# Successive replacements in a minibinder against an archaeal Nudix protein

The target was a Nudix hydrolase domain-containing protein from Archaea.

Target sequence: MTTQQIGVKAIIQQDNKILLMKRSSKYEHLEDAWDVPGGRINFGEEPLEGLKREIQEETGLELNQVNKILDTSTVFKDNTKHIVRITYFCSVKQGTAKISNEHTNLTWIPITQLNQLNFKDFLLKKTIKNIIQISNYK

Starting binder sequence: SNPNDMTDEELEDLVQWALDQAERMTEEQKEQFKREARELFEELKAEGQNDIDNVVREVRMLFVRTASQ

Co-folded model of the target and the binder:
Amino acid sequence: MTTQQIGVKAIIQQDNKILLMKRSSKYEHLEDAWDVPGGRINFGEEPLEGLKREIQEETGLELNQVNKILDTSTVFKDNTKHIVRITYFCSVKQGTAKISNEHTNLTWIPITQLNQLNFKDFLLKKTIKNIIQISNYK
Amino acid sequence: SNPNDMTDEELEDLVQWALDQAERMTEEQKEQFKREARELFEELKAEGQNDIDNVVREVRMLFVRTASQ
């Protein structure tokens, strides 16, 4: 009856920019919200295997290096669905992110501009806030 | 002021994010969760226990309890 799953998210930095994506919201009169690449790992995958796969699937880019884990948290979808989420800070090898034509959902955003964006995912929003604070103390 | 303390706006964002993810809550349960989350936050704030990590933990437990009944 209850399920436990692992989700991974990638905060990908290149040239002082973070790769963001806009996911379509459900119909309920929702504004599009900024997110990062990620998804649930498959049964039997190591977390980093799942991270590499999700980055490739959603962006076409290849994971280069995981620099650190920025957050580990629990998300509940109801009283029966427990998701452990790991958010990684990472880099990618040379390449061009996949481009959606008139429905583009991938954008490189300077870290200095992240505070102007709407993140509806609260755990991601908190992680982004911490990234901004760290970049200001160089 | 204190960057680790949750603001009213952040509480609203947290509550809405939880509700957007709720797959099996009734409208009555959603309204109960909204009301009780505000009450919980005000109690934590009055006790000086309204840092973001603590509020997130407490609201998550409230969500699970509310979704259970």
């Amino acid at each position: 009856m209850t399920t436990q799953q692992i989700g991974v998210k990638a905060i990908i930095q290149q040239d002082n920019k973070i790769l963001l994506m806009k996911r379509s919201s459900k119909y309920e009169h929702l504004e599009d919200a900024w997110d990062v690449p990620g998804g649930r790992i498959n049964f039997g995958e190591e977390p980093l295997e799942g991270l590499k796969r999700e980055i490739q699937e959603e962006t076409g880019l290849e994971l280069n290096q995981v620099n650190k884990i920025l957050d580990t948290s629990t998300v509940f979808k109801d009283n029966t669905k427990h998701i452990v989420r790991i958010t990684y800070f990472c880099s990618v090898k040379q390449g061009t992110a996949k481009i959606s034509n008139e429905h583009t959902n991938l954008t490189w955003i300077p870290i200095t501009q992240l505070n102007q964006l709407n993140f509806k995912d609260f755990l991601l929003k908190k992680t982004i806030k911490n990234i901004i604070q760290i970049s200001n103390y160089k | 002021s204190n960057p680790n303390d949750m603001t009213d706006e952040e509480l609203e964002d947290l509550v809405q994010w939880a509700l957007d993810q709720a797959e099996r809550m009734t409208e009555e349960q959603k309204e109960q969760f909204k009301r009780e989350a505000r009450e919980l936050f005000e109690e934590l704030k009055a006790e000086g226990q309204n840092d973001i990590d603590n509020v997130v933990r407490e609201v998550r437990m409230l969500f699970v309890r509310t979704a259970s009944q």

All structures and outcomes described here were predicted by a model, and none was measured in an experiment.

## 1. W17F and T66V

Replacing the binder's W17 with phenylalanine and T66 with valine was computed to be unfavorable relative to the starting design, which remained the baseline. In helix 1, W17 had lain against target V75, K120, D121, F122 and L123, and the smaller ring no longer reached V75 or K120. Position 66, in helix 3, made no lasting target contact in either form, which pointed to W17F without isolating it.

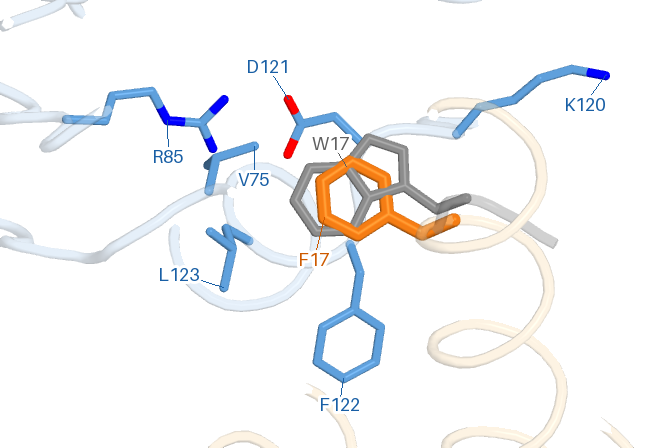
W17F near target V75, K120, D121, F122 and L123, with the old side chain gray, the new one orange and target residues blue. The close-ups each come from a single predicted structure, whose polar contacts are dashed; only those that persist from model to model count as bonds in the text.

## 2. P3I and L14V

With P3I and L14V, the binder was less likely to bind, by the model. Its loop residue P3 had only grazed target K129, and isoleucine found no steady partner. In helix 1, V14 kept leucine's contact with target F122 and also met F76, so the contacts did not readily explain the result. Valine's weaker preference for helices may have contributed.

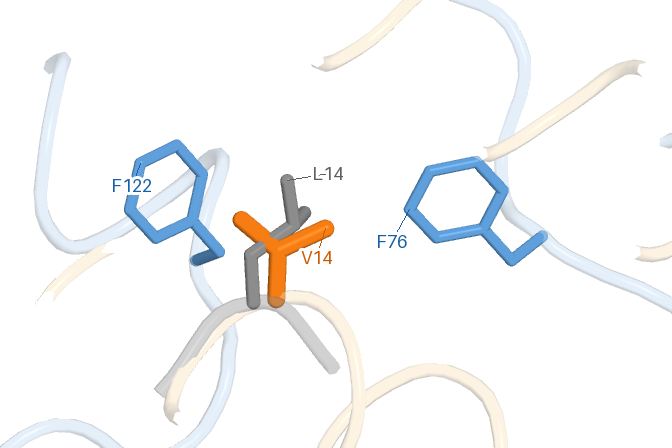
L14V beside target F76 and F122.

## 3. A22W

The single replacement A22W was computed to be strongly unfavorable. A22 sat in a binder loop without steady target contact, yet with tryptophan there the model could not place the binder confidently. A bulky indole may have crowded the loop or altered its shape.

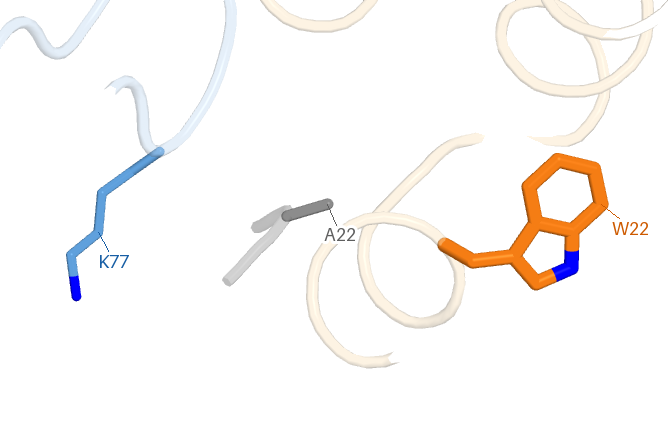
A22W near target K77, with the variant laid onto the earlier design's pose.

## 4. W17F

On its own, W17F made binding less likely, by the model. The ring again kept target D121, F122 and L123 while giving up V75 and K120. Binder Q21 gained contact with target V75 and a hydrogen bond to K77, but binder V56 parted from target F122. In this background, the smaller ring was enough for a setback without T66V, perhaps because it covered less of the target.

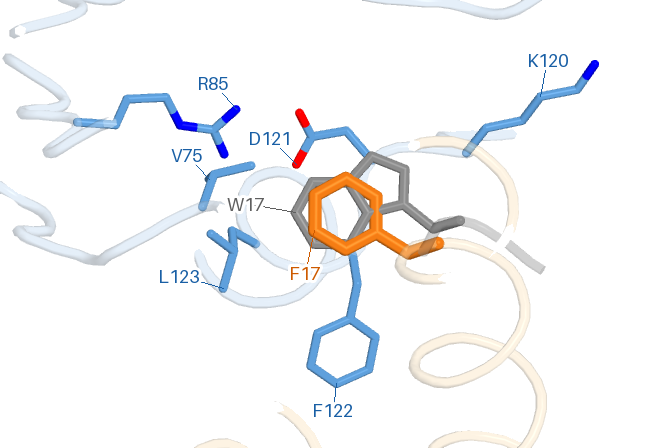
W17F among target V75, K120, D121, F122 and L123.

## 5. D13E and L14Q

The model judged a variant carrying D13E and L14Q, neighbors in helix 1, much less likely to bind. In the baseline, D13 formed a salt bridge with target K125 and L14 rested against target F122; the variant had no reliable bound arrangement. Since glutamate preserved the charge, putting a polar amide in place of leucine seemed the likelier cause, although the effects were not separated.

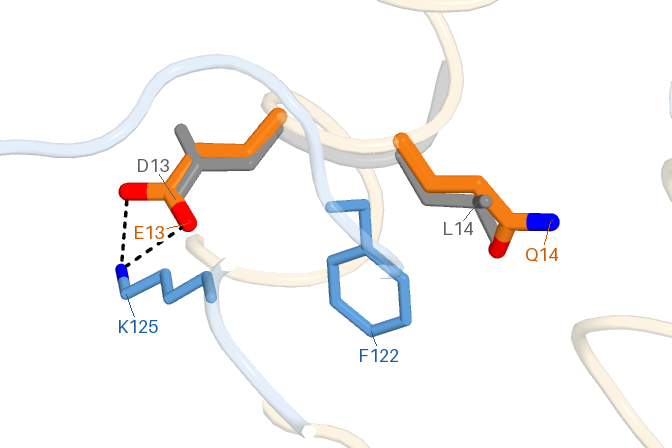
D13E and L14Q with target F122 and K125.

## 6. L14H

L14H alone was computed to be highly unfavorable. Leucine had offered target F122 a nonpolar surface, and with histidine the binder's placement became uncertain. This suggested that position 14 tolerated a flat, polar ring poorly.

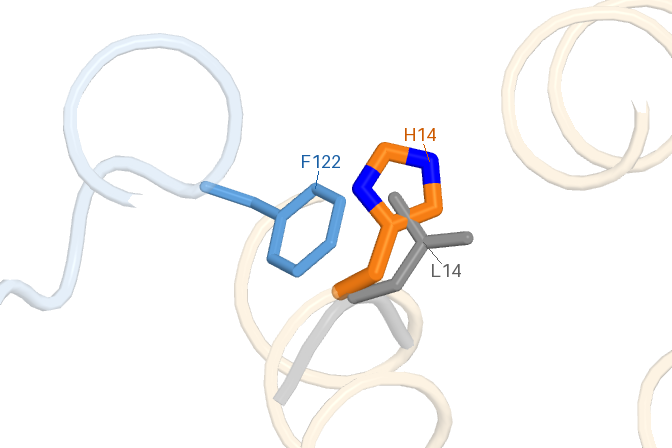
L14H next to target F122.

## 7. L14W and F63L

Combining L14W with F63L left the binder far less likely to bind, by the model. L14 had touched target F122, while F63 in helix 3 had lain along target F76, K77 and D78. No dependable complex emerged for the variant. Tryptophan may have been too large at one site or leucine too small at the other.

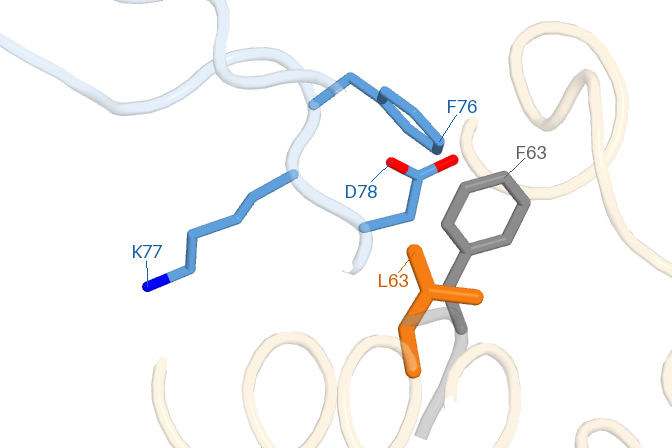
F63L alongside target F76, K77 and D78.

## 8. R60Q

R60Q, in helix 3, was computed to be favorable, and this variant became the baseline. Arginine had leaned against target T74 and F76. Glutamine stayed against F76 and hydrogen-bonded to the backbone of both residues. An amide can pair with the exposed backbone groups of a strand, which plausibly made it the better fit. Elsewhere, binder A67 came into contact with target N79, and binder R24 lost its salt bridge to target D78.

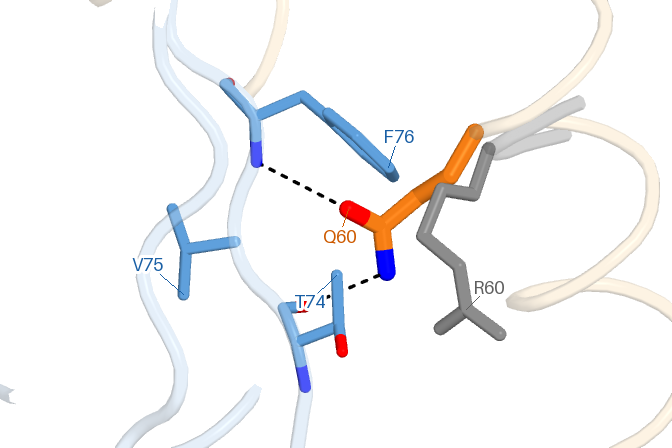
R60Q at target T74, V75 and F76.

## 9. Q60H and V64I

Against the new baseline, the helix 3 replacements Q60H and V64I lowered the modelled likelihood of binding. Histidine still touched target F76 but lacked glutamine's hydrogen bonds to the strand. I64 likewise kept target F76 while losing N79, and binder I52 gained contact with target F122. The result was consistent with a useful role for the backbone bonds, though V64I may have shared responsibility.

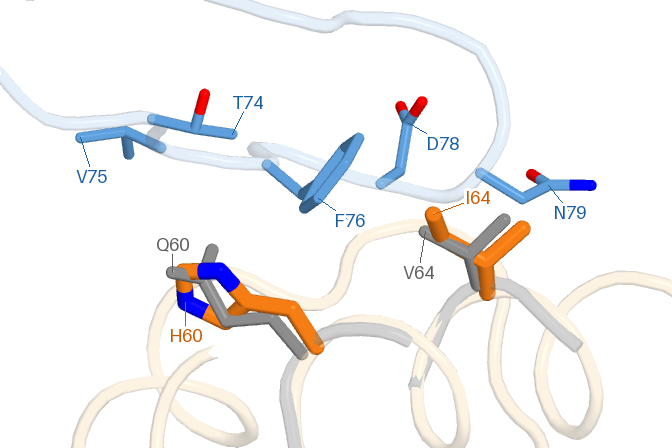
Q60H and V64I with target T74, V75, F76, D78 and N79.

## 10. A22L and I52Q

The computed effect of A22L with I52Q was unfavorable. Loop position 22 still had no steady target partner. In helix 3, I52 had brushed target F122 and K126, whereas glutamine settled against K126 alone. Binder E23 moved away from the like charge of target D78 but lost its salt bridge to K81, and binder F63 lost target F76. These indirect losses may have mattered, but could not be assigned to either replacement.

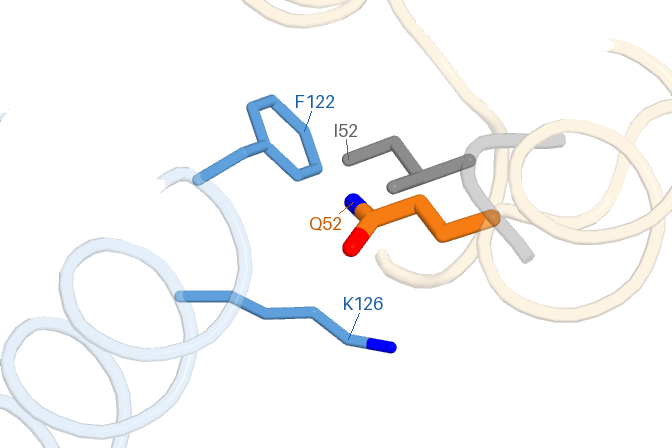
I52Q near target F122 and K126.

## 11. S68A

With S68A in helix 3, the binder was about as likely to bind as before, by the model, and the baseline kept serine. Alanine remained against target N79 without serine's hydrogen bond, while binder R24 regained its salt bridge to target D78. Either the hydroxyl contributed little, or the two changes offset each other.

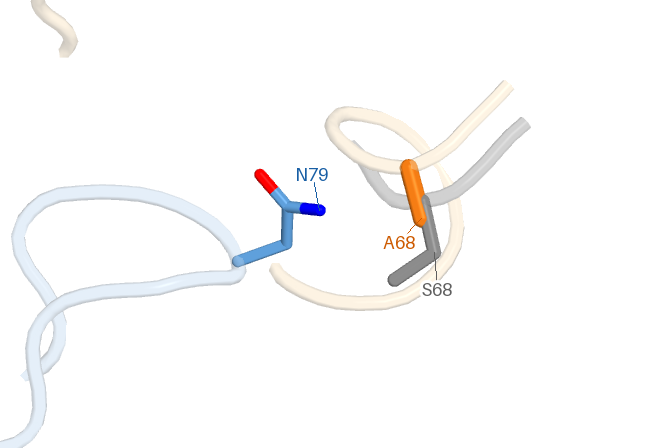
S68A beside target N79.

## 12. D13W

In helix 1, D13W was computed to be unfavorable. Aspartate had touched target F122 and formed a salt bridge with K125. Tryptophan spread over target F119, K120 and F122 and hydrogen-bonded to the K120 backbone. The broader contact apparently did not make up for the lost charge pair.

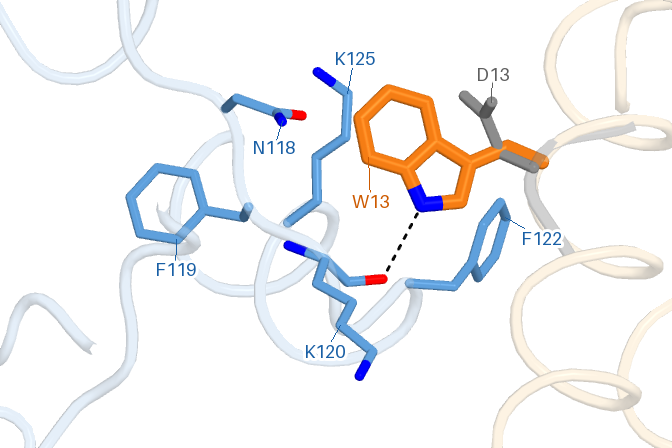
D13W among target F119, K120, F122 and K125.

## 13. W17F and R24N

Together, W17F and R24N made the binder more likely to bind, by the model, and both entered the baseline. Here F17 met the same target residues as W17 had: V75, D121, F122 and L123. In the binder loop, R24 had only skimmed target D78 and T80, whereas the shorter asparagine hydrogen-bonded to D78. Binder Q21 also gained contact with target V75, and binder I52 with target F122.

W17F had been unfavorable in the starting design, so the gain could have come from N24, or from a setting, now including Q60, that suited phenylalanine better.

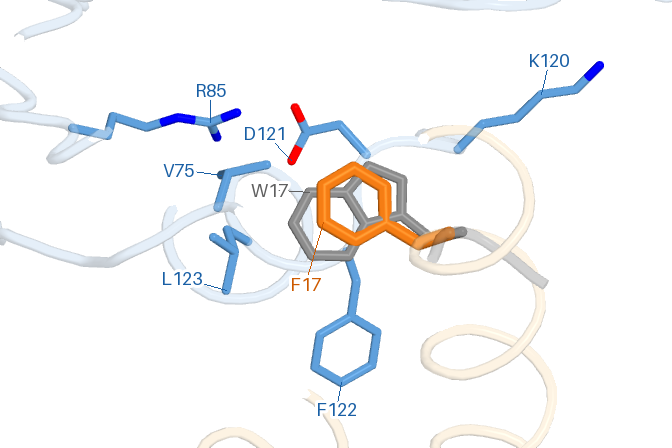
W17F with target V75, K120, D121, F122 and L123.

## 14. V64A and S68N

The helix 3 pair V64A and S68N was computed to be very unfavorable. A64 retained target F76 but no longer reached N79, and N68 made only a glancing contact with N79 where serine had hydrogen-bonded. The backbone of binder A67 bonded to that residue instead. Farther away, binder F17 and Q21 lost target V75, and binder I52 shifted from target F122 to K126. The changes at this end of the helix seemed to have disturbed the wider fit.

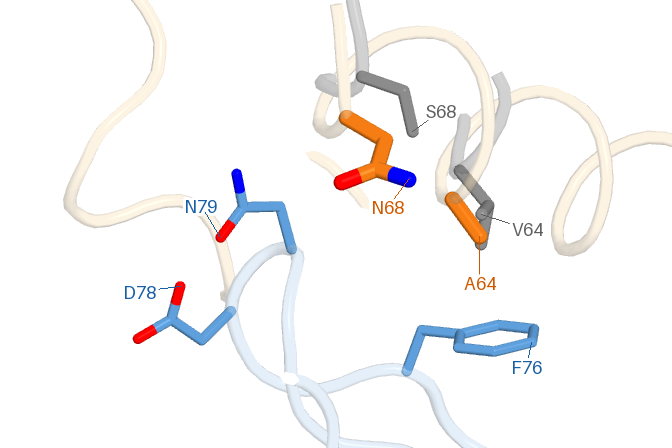
V64A and S68N near target F76, D78 and N79.

## 15. E10F and L14V

Binding became much less likely, by the model, with E10F and L14V in helix 1. Both new side chains still touched target F122, but phenylalanine could not reproduce glutamate's salt bridge to target K129. Binder M6 and I52 also withdrew from F122. The missing charge and the reduced cover of that ring were both plausible causes, and neither replacement was tried alone.

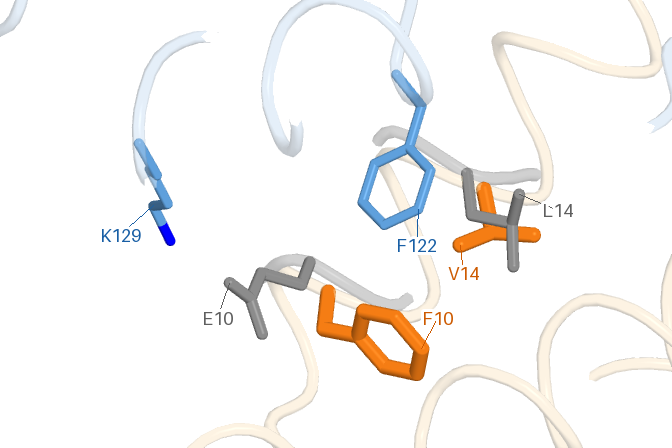
E10F and L14V beside target F122 and K129.

## 16. F17M and F63Y

A variant with F17M and F63Y was computed to be strongly unfavorable. M17 preserved the contacts with target V75, D121, F122 and L123. Y63 stayed against target F76 and D78 and added a hydrogen bond to the D78 backbone, while binder D13 lost its contact with target F122. These small differences did not explain so large a decline.

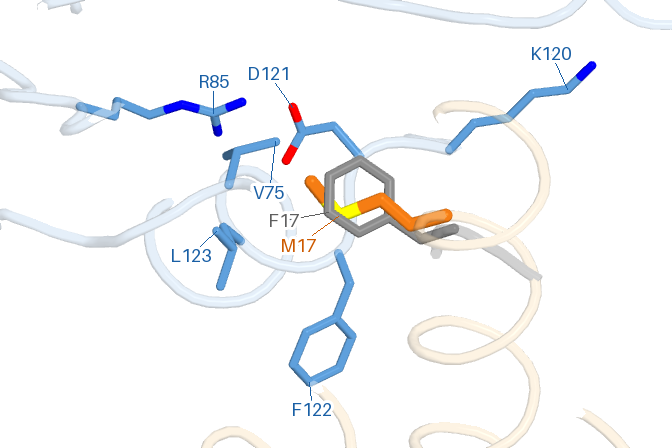
F17M among target V75, K120, D121, F122 and L123.

## 17. Q21E and S68A

The model found the binder more likely to bind with Q21E and S68A, and both were carried into the baseline. In helix 1, Q21 had rested against target V75 and K77. Glutamate kept V75 and engaged K77 through a salt bridge and a hydrogen bond from its own backbone. A68 lay against target N79 in place of serine's hydrogen bond.

Target K77 also gained a backbone-to-backbone hydrogen bond with binder E23 and contact with binder F63, although binder F17 lost target V75. Because S68A alone had been neutral in an earlier baseline, the new charge pair was the likelier source of the gain.

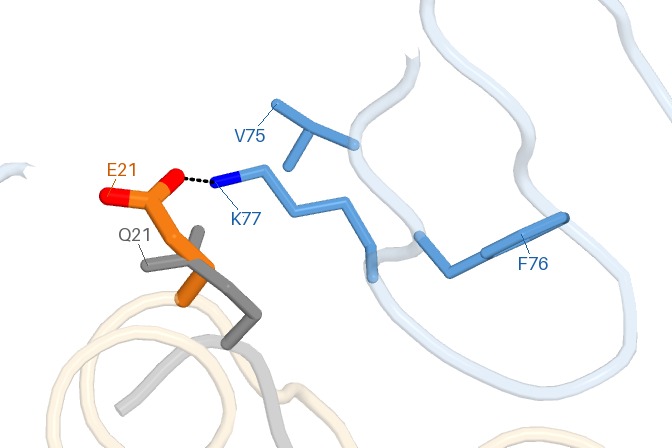
Q21E at target V75, F76 and K77.

## 18. M6Y and A68N

M6Y combined with A68N was computed to be highly unfavorable, and the baseline stood. The binder's loop residue M6 had nestled against target F122, which tyrosine scarcely reached, and binder E10 and D13 lost their contacts with the same ring. N68 touched target N79 and added a hydrogen bond to it. The loosening around F122 offered one explanation, but asparagine at 68 had also appeared in variant 14 and could not be excluded.

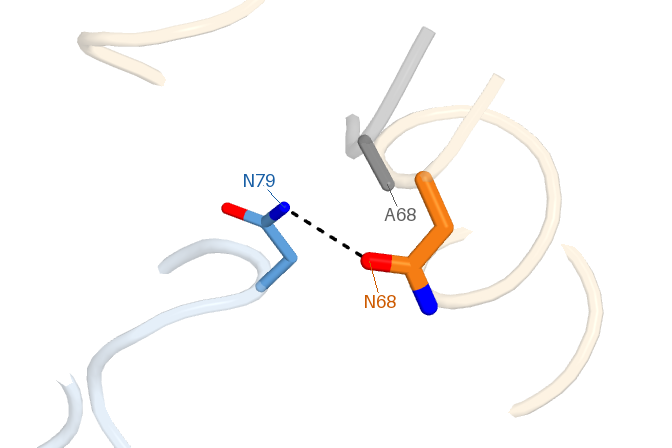
A68N next to target N79.

## The resulting design and what the target favored

The best design was variant 17, which carried W17F, Q21E, R24N, R60Q and S68A. By the model, it was far more likely to bind than the starting design, and its interface was predicted with confidence.

Final binder sequence: SNPNDMTDEELEDLVQFALDEAENMTEEQKEQFKREARELFEELKAEGQNDIDNVVREVQMLFVRTAAQ

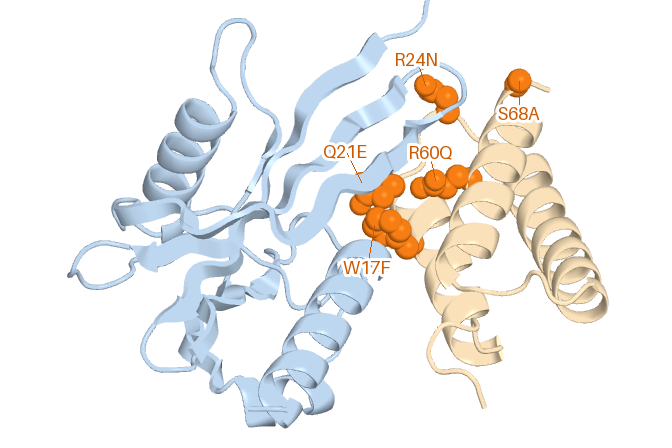
The whole final complex, with the target pale blue, the binder pale orange and side chains that differ from the start as orange spheres.

The predictions favored a binder that held two neighboring regions. At the first, target F122 was surrounded by binder M6, E10, D13, L14 and F17. Leucine was preferred in every comparison at position 14, and position 17 suited an aromatic ring, with the choice of ring apparently depending on context. Acidic side chains at binder positions 10, 13 and 53 paired with target K129, K125 and K126, respectively.

The second region, the target's strands and loop from T74 to K81, favored well-placed polar groups. Binder Q60 bonded to the strand backbone, binder E21 and E23 paired with target K77 and K81, and binder N24 bonded to target D78. Beside them, binder F63 and V64 supplied nonpolar surface for target F76, while alanines at 67 and 68 sufficed against target N79.

The predictions argued against polar residues at binder position 14, bulky ones at 22, and aromatic rings in place of the acids at 10 and 13. Variants that altered M6, F63 or V64, or put asparagine at 68, also fared poorly, although much of this evidence came from paired replacements. An extra hydrogen bond or a larger side chain was no assurance of a predicted gain: the favored variants added polar partners along the target's strand and loop while keeping F122 covered and its neighboring lysines paired.